Biochemist: What is the target, and where does the antibody sit on it?

Structural biologist: It is a DNA-binding transcriptional regulator of the MarR family. The antibody Fv covers a mostly helical surface and a few adjoining loop residues. All the structures and binding outcomes we discuss are computed, not measured.

Biochemist: The target sequence is: MSDFDHTQIDDLIHSRIRLAVIAVLAGVDKAEFTFIRDRVKTTDGNLSTHLRKLEGRRYVAIEKRFDGRKPVTEVSLTDSGREAFERYLAHLESMLGAAQGRGQS

The starting Fv is: VH: QVQLVQSGAEVKKPGASVKVSCKAFGYTFTDHDLHWVRQAPGQGLEWVGWINIAEGEINYAQKFQGRVTMTRDTSISTAYMELSRLRSDDTAVYYCAREAKFSFAMDIWGQGTMVTVSS VL: DIQMTQSPSSVSASVGDRVTIACRASESILIFLNWYQQRPGKAPQLLIYAAKYLQSGVPSRFSGSGSGTDFTLTINSLQPEDFATYYCQQDLFLPSTFGGGTKLEIK

In silico complex, binder last:
């Protein structure tokens, strides 16, 4: 019963765009901003907004560097972010299993 | 009763625009995102786009970029999809579908709006 | 975009038969796979979400399984009302994508 409480799911992760971003980052050591943008099919501004939210909770790390004269922004999933993602998936499955068992409340 | 009710069928000429409405009943409109999905006669389902109802964030399938606009009016619990520069291959039934809060699945579908584009 | 490959494209079966429909994603979508049923002339209806959980009101003869890239919908003991078209759909990445559909026809 208590693990069916919808207010306990990590709302920072439970977002279409942020979930997709984290799923991409979980599969690599780090990724360039443009790779993530193209992979999740969003705009520069929208991705930047979502990454700032994730960075604010320390789920991602953002590093800016130069490749020659070209600025490059790289993003990686932190240990905290990886742990939060694993908890999110476990919580989601628990919630979905409980909801199915209780019917359609 | 939870349901989505769409505007009626439309017949349009090539080059025109169409705006389909989708009114939500029986739930808090801003708690759920919304999808638009179309189906040409005898064909499968094709995703058109998505709108976050609470914040207005959008994402469109690449083939509709520049031709589709998705909006909503939260004061009347209504979403809209506008498709411009219509072509004959835009002839389809257009569905709105509610995203479930915790599964991301499309759990409630509108009845569909037939849009016919012909000379 | 994530391509969803559904097989078979059609199947003929009799009432009481067991039918299995496969869906493959071009890359891992974890558990974020849904199944929809569409009867002729009707809107699609959600059948299974998150690979294996039945939507409210769906009979227990329907089941789903899989994770990652390979998913299966199974219908045990077909009933007359099960003759419809079935679609899988991934909802991890946007654009969300559908399989091509499987038309289930009475033999």
């Amino acid at each position: 019963m208590s693990d069916f409480d919808h207010t306990q799911i990590d709302d920072l992760i439970h977002s279409r765009i942020r979930l997709a971003v984290i799923a991409v980052l979980a599969g690599v050591d780090k990724a360039e901003f443009t790779f993530i943008r193209d992979r999740v099919k969003t705009t520069d501004g929208n991705l930047s907004t979502h990454l700032r939210k994730l960075e604010g909770r320390r789920y991602v790390a953002i590093e800016k560097r130069f490749d020659g004269r070209k600025p490059v922004t790289e993003v990686s999933l932190t240990d905290s972010g990886r742990e939060a993602f694993e908890r999110y998936l476990a919580h989601l499955e628990s919630m979905l299993g409980a909801a199915q068992g209780r019917g359609q409340s | 009763q939870v349901q989505l009710v769409q505007s009626g069928a439309e017949v349009k000429k090539p080059g025109a625009s169409v705006k389909v409405s989708c009114k939500a009943f029986g739930y808090t409109f801003t708690d759920h995102d919304l999808h638009w999905v179309r189906q040409a006669p005898g064909q499968g389902l094709e995703w058109v786009g998505w709108i976050n109802i609470a914040e207005g964030e959008i994402n469109y399938a690449q083939k509709f970029q520049g031709r589709v606009t998705m909006t909503r009016d939260t004061s009347i619990s209504t979403a809209y999809m506008e498709l411009s520069r219509l072509r004959s291959d835009d002839t389809a039934v257009y569905y709105c579908a509610r995203e479930a809060k915790f599964s991301f699945a499309m759990d409630i579908w509108g009845q569909g709006t037939m849009v016919t584009v012909s000379s | 975009d994530i391509q969803m490959t559904q097989s078979p494209s059609s199947v003929s079966a009799s009432v009481g038969d067991r039918v299995t429909i496969a869906c493959r994603a071009s890359e891992s979508i974890l558990i974020f796979l849904n199944w929809y049923q569409q009867r002729p002339g009707k809107a699609p209806q959600l059948l299974i979400y998150a690979a294996k959980y039945l939507q409210s009101g769906v009979p227990s003869r329907f089941s789903g399984s899989g994770s990652g890239t390979d998913f299966t919908l199974t219908i045990n003991s077909l009933q007359p009302e099960d003759f419809a078209t079935y679609y899988c759909q991934q909802d991890l990445f946007l654009p969300s994508t559908f399989g091509g559909g499987t038309k289930l026809e009475i033999k």

We number sequentially along each chain, with H: for heavy, L: for light and no prefix for the target. Each candidate is compared with the baseline, the best design so far. Is predicted binding preserved, improved, or reduced following H:Phe102Leu?

Structural biologist: Improved. In CDR-H3, the phenylalanine rests against His6 and Met95. Leucine gives up His6 but reaches Leu92, Met95 and Leu96, suggesting that its branched side chain fits this hydrophobic helix face better. Although H:Phe104 loses a backbone hydrogen bond to Arg16, this candidate becomes the baseline.

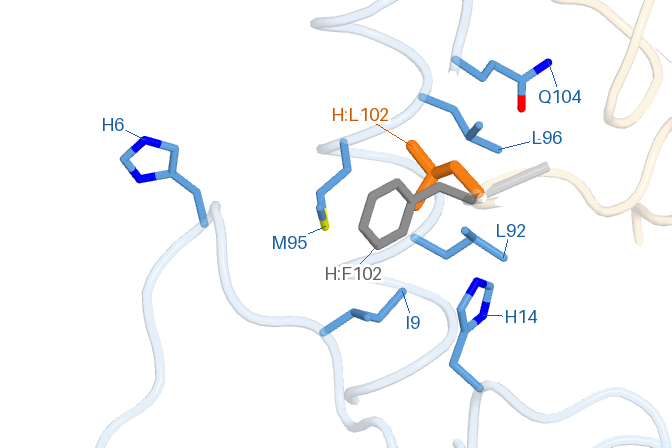
H:Phe102Leu, with the old side chain gray, the new one orange, and target residues including His6, Leu92, Met95 and Leu96 blue. Dashes in these pictures mark polar contacts in a single prediction; the text follows the consensus of the predictions, so the two can differ.

Biochemist: Can L:Asp91Asn be regarded as beneficial for engaging the target?

Structural biologist: No, it is predicted to be inconsequential. This CDR-L3 residue hydrogen-bonds to Arg16 through its backbone, which asparagine also does, so the negative charge appears dispensable. We keep aspartate.

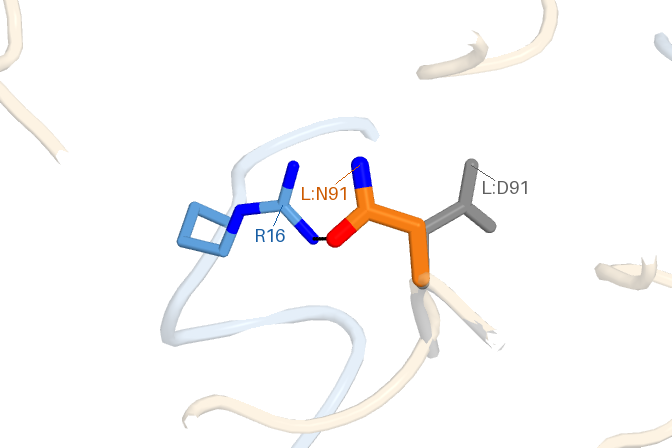
L:Asp91Asn beside the target's Arg16.

Biochemist: Does H:Phe104Thr make the antibody stickier?

Structural biologist: No, less sticky in the prediction. The CDR-H3 ring lies against His14, Arg16 and Leu19, and the small, polar threonine loses that packing. The backbone hydrogen bond to Arg16 returns and H:Glu57 picks up Ile17, but these apparently cannot replace the ring. Phenylalanine stays.

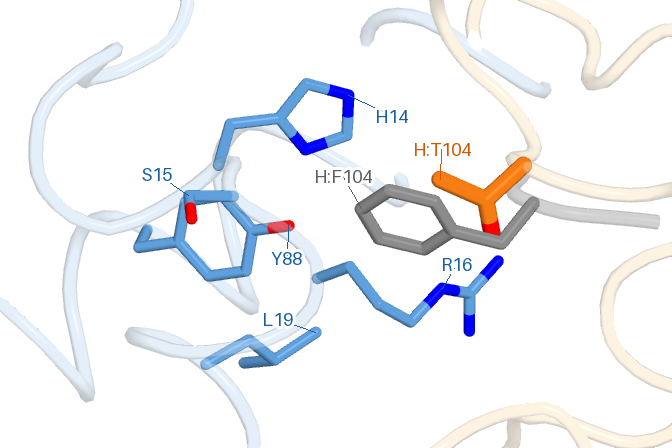
H:Phe104Thr with the target's His14, Ser15, Arg16, Leu19 and Tyr88.

Biochemist: What happens to predicted binding following L:Phe93Val?

Structural biologist: It is reduced. This CDR-L3 phenylalanine spans Ala20, Ala23 and Val24, whereas valine only grazes Ala20. Valine is hydrophobic too, but probably too short to reach across a helix face made of such small side chains. The baseline stands.

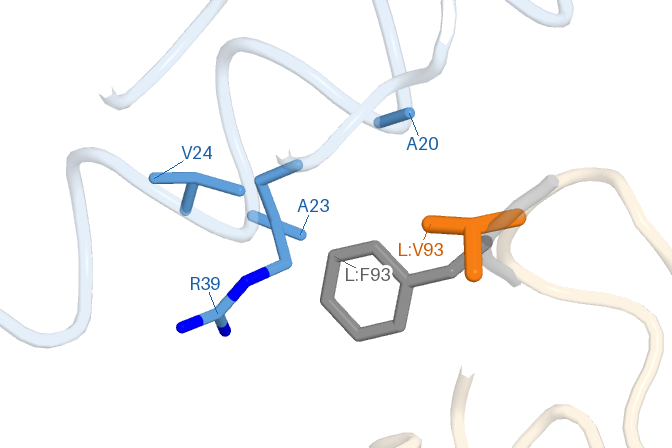
L:Phe93Val with the target's Ala20, Ala23, Val24 and Arg39.

Biochemist: Is L:Glu27Trp beneficial for engagement?

Structural biologist: No, its computed effect is negligible. CDR-L1 trades a salt bridge with Arg39 for tryptophan packing against the same residue. Elsewhere, L:Tyr53 gains packing and a hydrogen bond with Glu93, while H:Glu57 loses its hydrogen bond to Asn46. The exchanges may simply cancel, and glutamate remains.

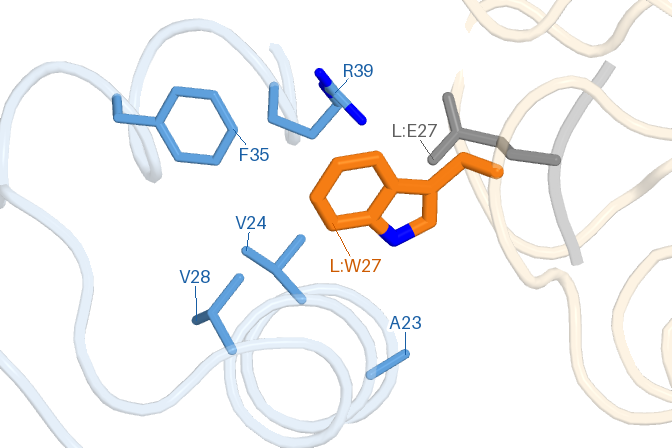
L:Glu27Trp near the target's Val24, Val28, Phe35 and Arg39.

Biochemist: Does H:Ser103Thr make it stickier?

Structural biologist: No, it is modelled as about equally sticky. This CDR-H3 serine hydrogen-bonds to Gln104 through both backbone and side chain. Threonine, with its extra methyl group, leans on Leu96 instead, and L:Tyr53 gains a hydrogen bond to Glu93. The trade looks even, so we keep serine.

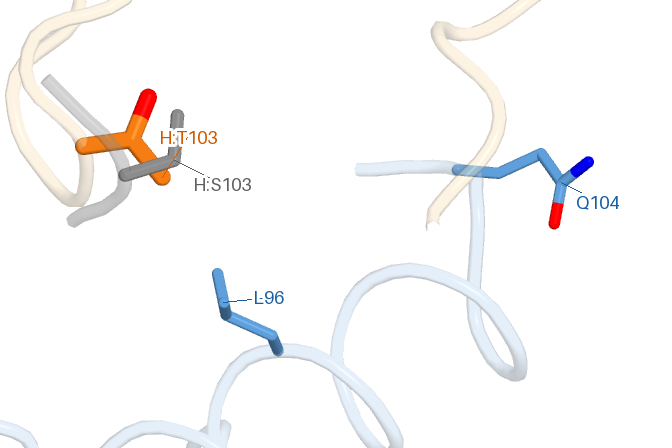
H:Ser103Thr with the target's Leu96 and Gln104.

Biochemist: Is binding preserved, improved, or reduced following L:Tyr49Phe?

Structural biologist: Preserved, by prediction. This framework tyrosine touches Leu96 and Gln104. Without the hydroxyl, the ring still meets Leu96 but no longer Gln104, which suggests that this contact near the target's C-terminus adds little. The change is not carried forward.

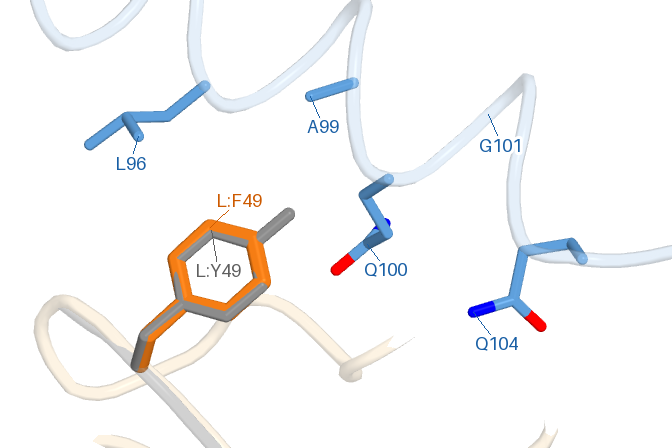
L:Tyr49Phe near the target's Leu96, Gln100 and Gln104.

Biochemist: Can L:Phe32Ile be counted as beneficial?

Structural biologist: No, it is predicted to be detrimental. From CDR-L1, phenylalanine reaches Leu19, Leu89 and Leu92, bridging two helical stretches. Isoleucine makes no lasting contact, and L:Leu92 also loses Ala23. L:Asp91 gains a salt bridge with Arg16, but that seems poor compensation for the lost hydrophobic packing. We retain the ring.

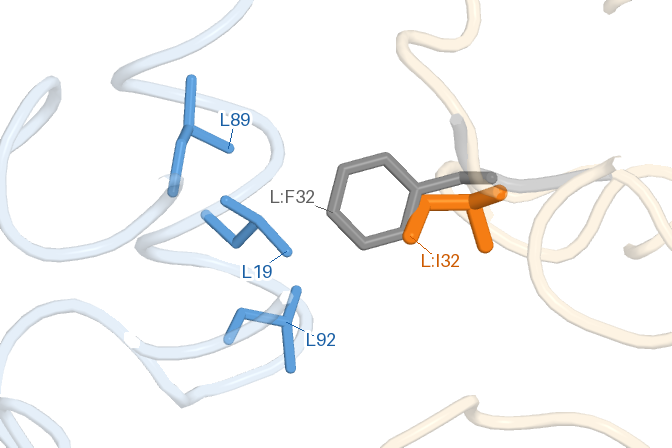
L:Phe32Ile with the target's Leu19, Leu89 and Leu92.

Biochemist: Is the antibody stickier with L:Ser56Lys?

Structural biologist: No, it is expected to be about as sticky. The CDR-L2 serine brushes Gly101 and Gly103, while the longer lysine lies along Gly101 and Arg102. L:Tyr53 also gains a hydrogen bond to Glu93. That glycine-rich tail may be too flexible to reward extra contact. Serine stays.

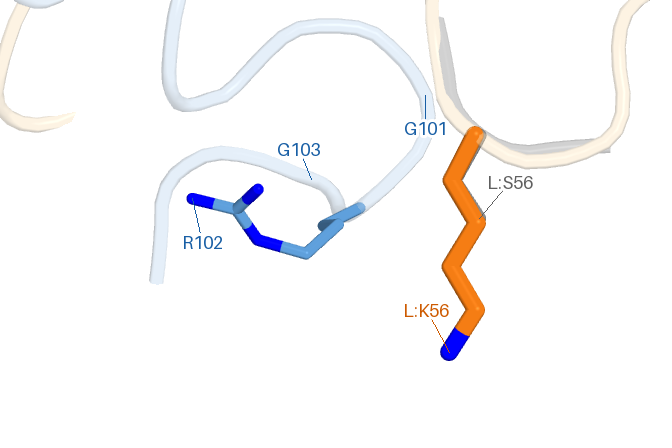
L:Ser56Lys with the target's Gly101, Arg102 and Gly103.

Biochemist: How does binding fare following L:Phe93Thr?

Structural biologist: Predicted binding is reduced. Threonine only skims Arg16, Ala20 and Ala23, giving up the ring's packing on Ala20, Ala23 and Val24. Since the similarly sized valine also falls short, lost reach is a likelier cause than polarity alone. Phenylalanine is kept.

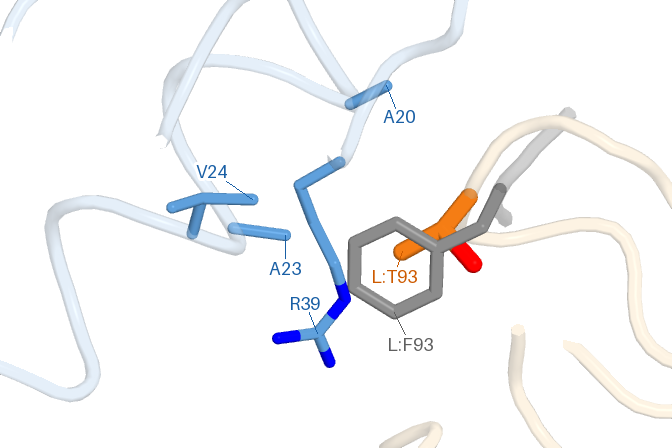
L:Phe93Thr with the target's Ala20, Ala23, Val24 and Arg39.

Biochemist: Does L:Asp91Glu benefit engagement?

Structural biologist: No, it is inconsequential in the prediction. Glutamate keeps the backbone hydrogen bond to Arg16 and, being one carbon longer, adds a salt bridge to it. With aspartate, asparagine and glutamate all comparable, the shared backbone contact seems more relevant than charge. The baseline is unchanged.

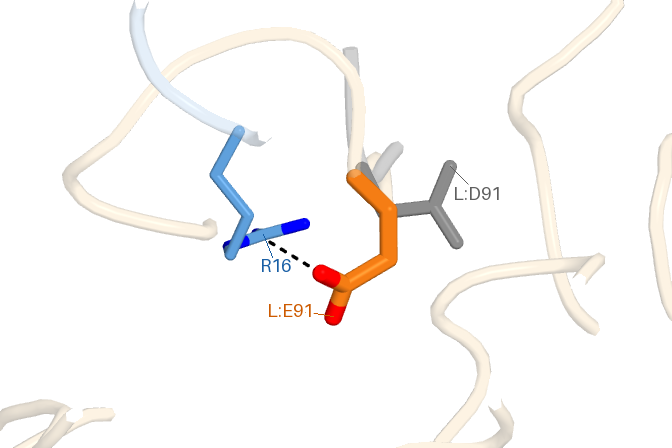
L:Asp91Glu beside the target's Arg16.

Biochemist: Does H:Glu57His make the binder stickier?

Structural biologist: No, about equally sticky as computed. In the baseline, this CDR-H2 glutamate hydrogen-bonds to Asn46, while histidine finds no consistent partner. The bond may be worth little because water can satisfy the same groups. We stay with glutamate.

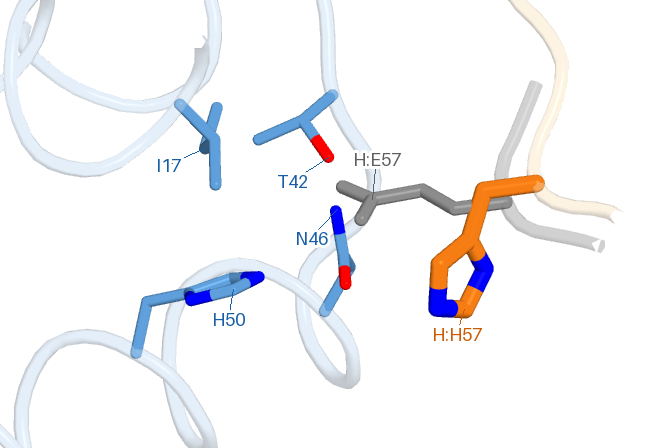
H:Glu57His with the target's Ile17, Thr42, Asn46 and His50.

Biochemist: Is binding preserved, improved, or reduced following L:Leu30Asp?

Structural biologist: Greatly reduced, according to the prediction. This CDR-L1 leucine nestles against Phe85 and Leu89. With aspartate, the antibody cannot be placed reliably on the target, so I cannot describe new contacts. Pressing a charge against that nonpolar patch would plausibly be costly, as it must shed water without gaining a partner. Leucine stays.

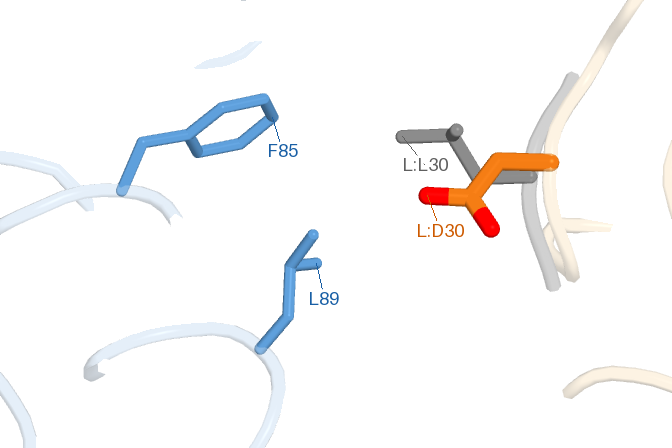
L:Leu30Asp, laid onto the baseline's pose, with the target's Phe85 and Leu89.

Biochemist: Can L:Ile31Phe be regarded as beneficial?

Structural biologist: Yes, it is predicted to be beneficial. Isoleucine at this CDR-L1 position touches only Glu93, whereas phenylalanine also reaches Leu89 and Leu92. Elsewhere, backbone hydrogen bonds form from H:Leu102 to His14 and from L:Leu92 to Arg16, and H:Phe104 adds Ser15. Against that, H:Glu99 loses its salt bridge with Arg16 and L:Phe93 loses Ala20. Fuller coverage of the leucine patch probably tips the balance, and this candidate becomes the baseline.

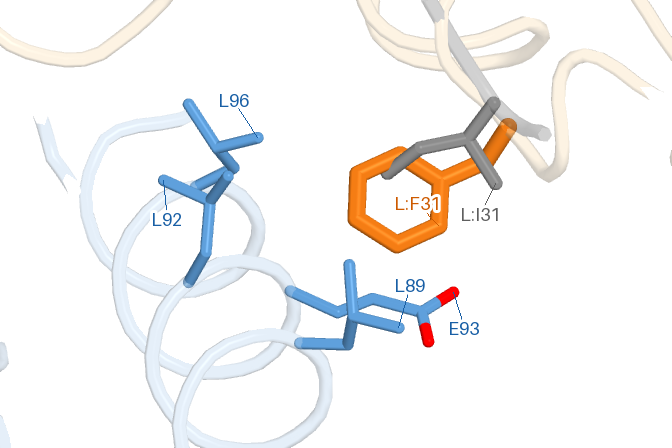
L:Ile31Phe with the target's Leu89, Leu92, Glu93 and Leu96.

Biochemist: Does L:Ser96Leu make it stickier?

Structural biologist: Yes, stickier in the prediction, and the change is kept. This CDR-L3 serine has no stable contact with the target, and leucine makes only glancing contact with Arg16. It might support the surrounding loops, but the contacts do not explain the gain.

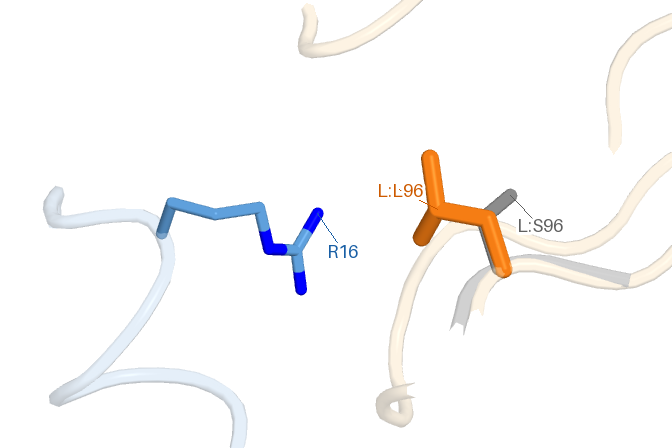
L:Ser96Leu near the target's Arg16.

Biochemist: Which design comes out best overall?

Structural biologist: The one carrying H:Phe102Leu/L:Ile31Phe/L:Ser96Leu. It ranks far above the start, and its interface is predicted with confidence. Its sequence is: VH: QVQLVQSGAEVKKPGASVKVSCKAFGYTFTDHDLHWVRQAPGQGLEWVGWINIAEGEINYAQKFQGRVTMTRDTSISTAYMELSRLRSDDTAVYYCAREAKLSFAMDIWGQGTMVTVSS VL: DIQMTQSPSSVSASVGDRVTIACRASESILFFLNWYQQRPGKAPQLLIYAAKYLQSGVPSRFSGSGSGTDFTLTINSLQPEDFATYYCQQDLFLPLTFGGGTKLEIK

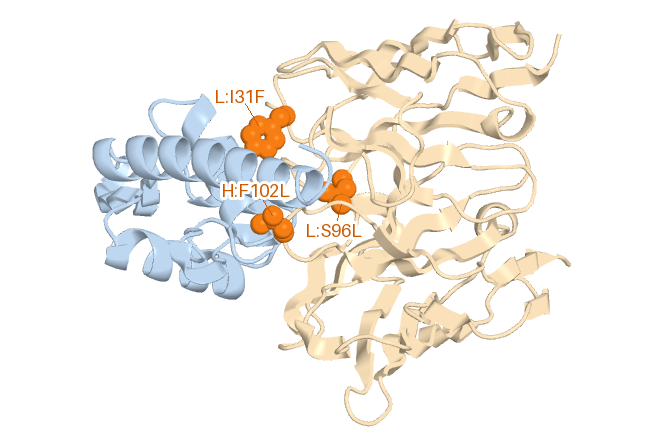
The whole final complex, with the target pale blue, the binder pale orange and the side chains of H:Phe102Leu/L:Ile31Phe/L:Ser96Leu as orange spheres.

Biochemist: So what does this target want from a binder?

Structural biologist: The predictions favor hydrophobic coverage of its helices. For the patch formed by Leu19, Phe85, Leu89, Leu92, Met95 and Leu96, that means aliphatic side chains at L:Leu30 and H:Leu102 and aromatic rings at L:Phe31 and L:Phe32. Fit seems to count for more than bulk, since H:Leu102 does better than the larger phenylalanine.

They also favor rings at L:Phe93, over Ala23 and Val24, and at H:Phe104, against His14, Ser15, Arg16 and Leu19. Arg16 receives backbone hydrogen bonds from L:Asp91 and L:Leu92, and nearby L:Leu96 is preferred to serine for reasons that remain unclear.

They argue against shrinking L:Phe32, L:Phe93 or H:Phe104, and most strongly against replacing L:Leu30 with a charged residue like aspartate. Adjusting individual salt bridges, side-chain hydrogen bonds or contacts with the target's tail is expected to make little difference.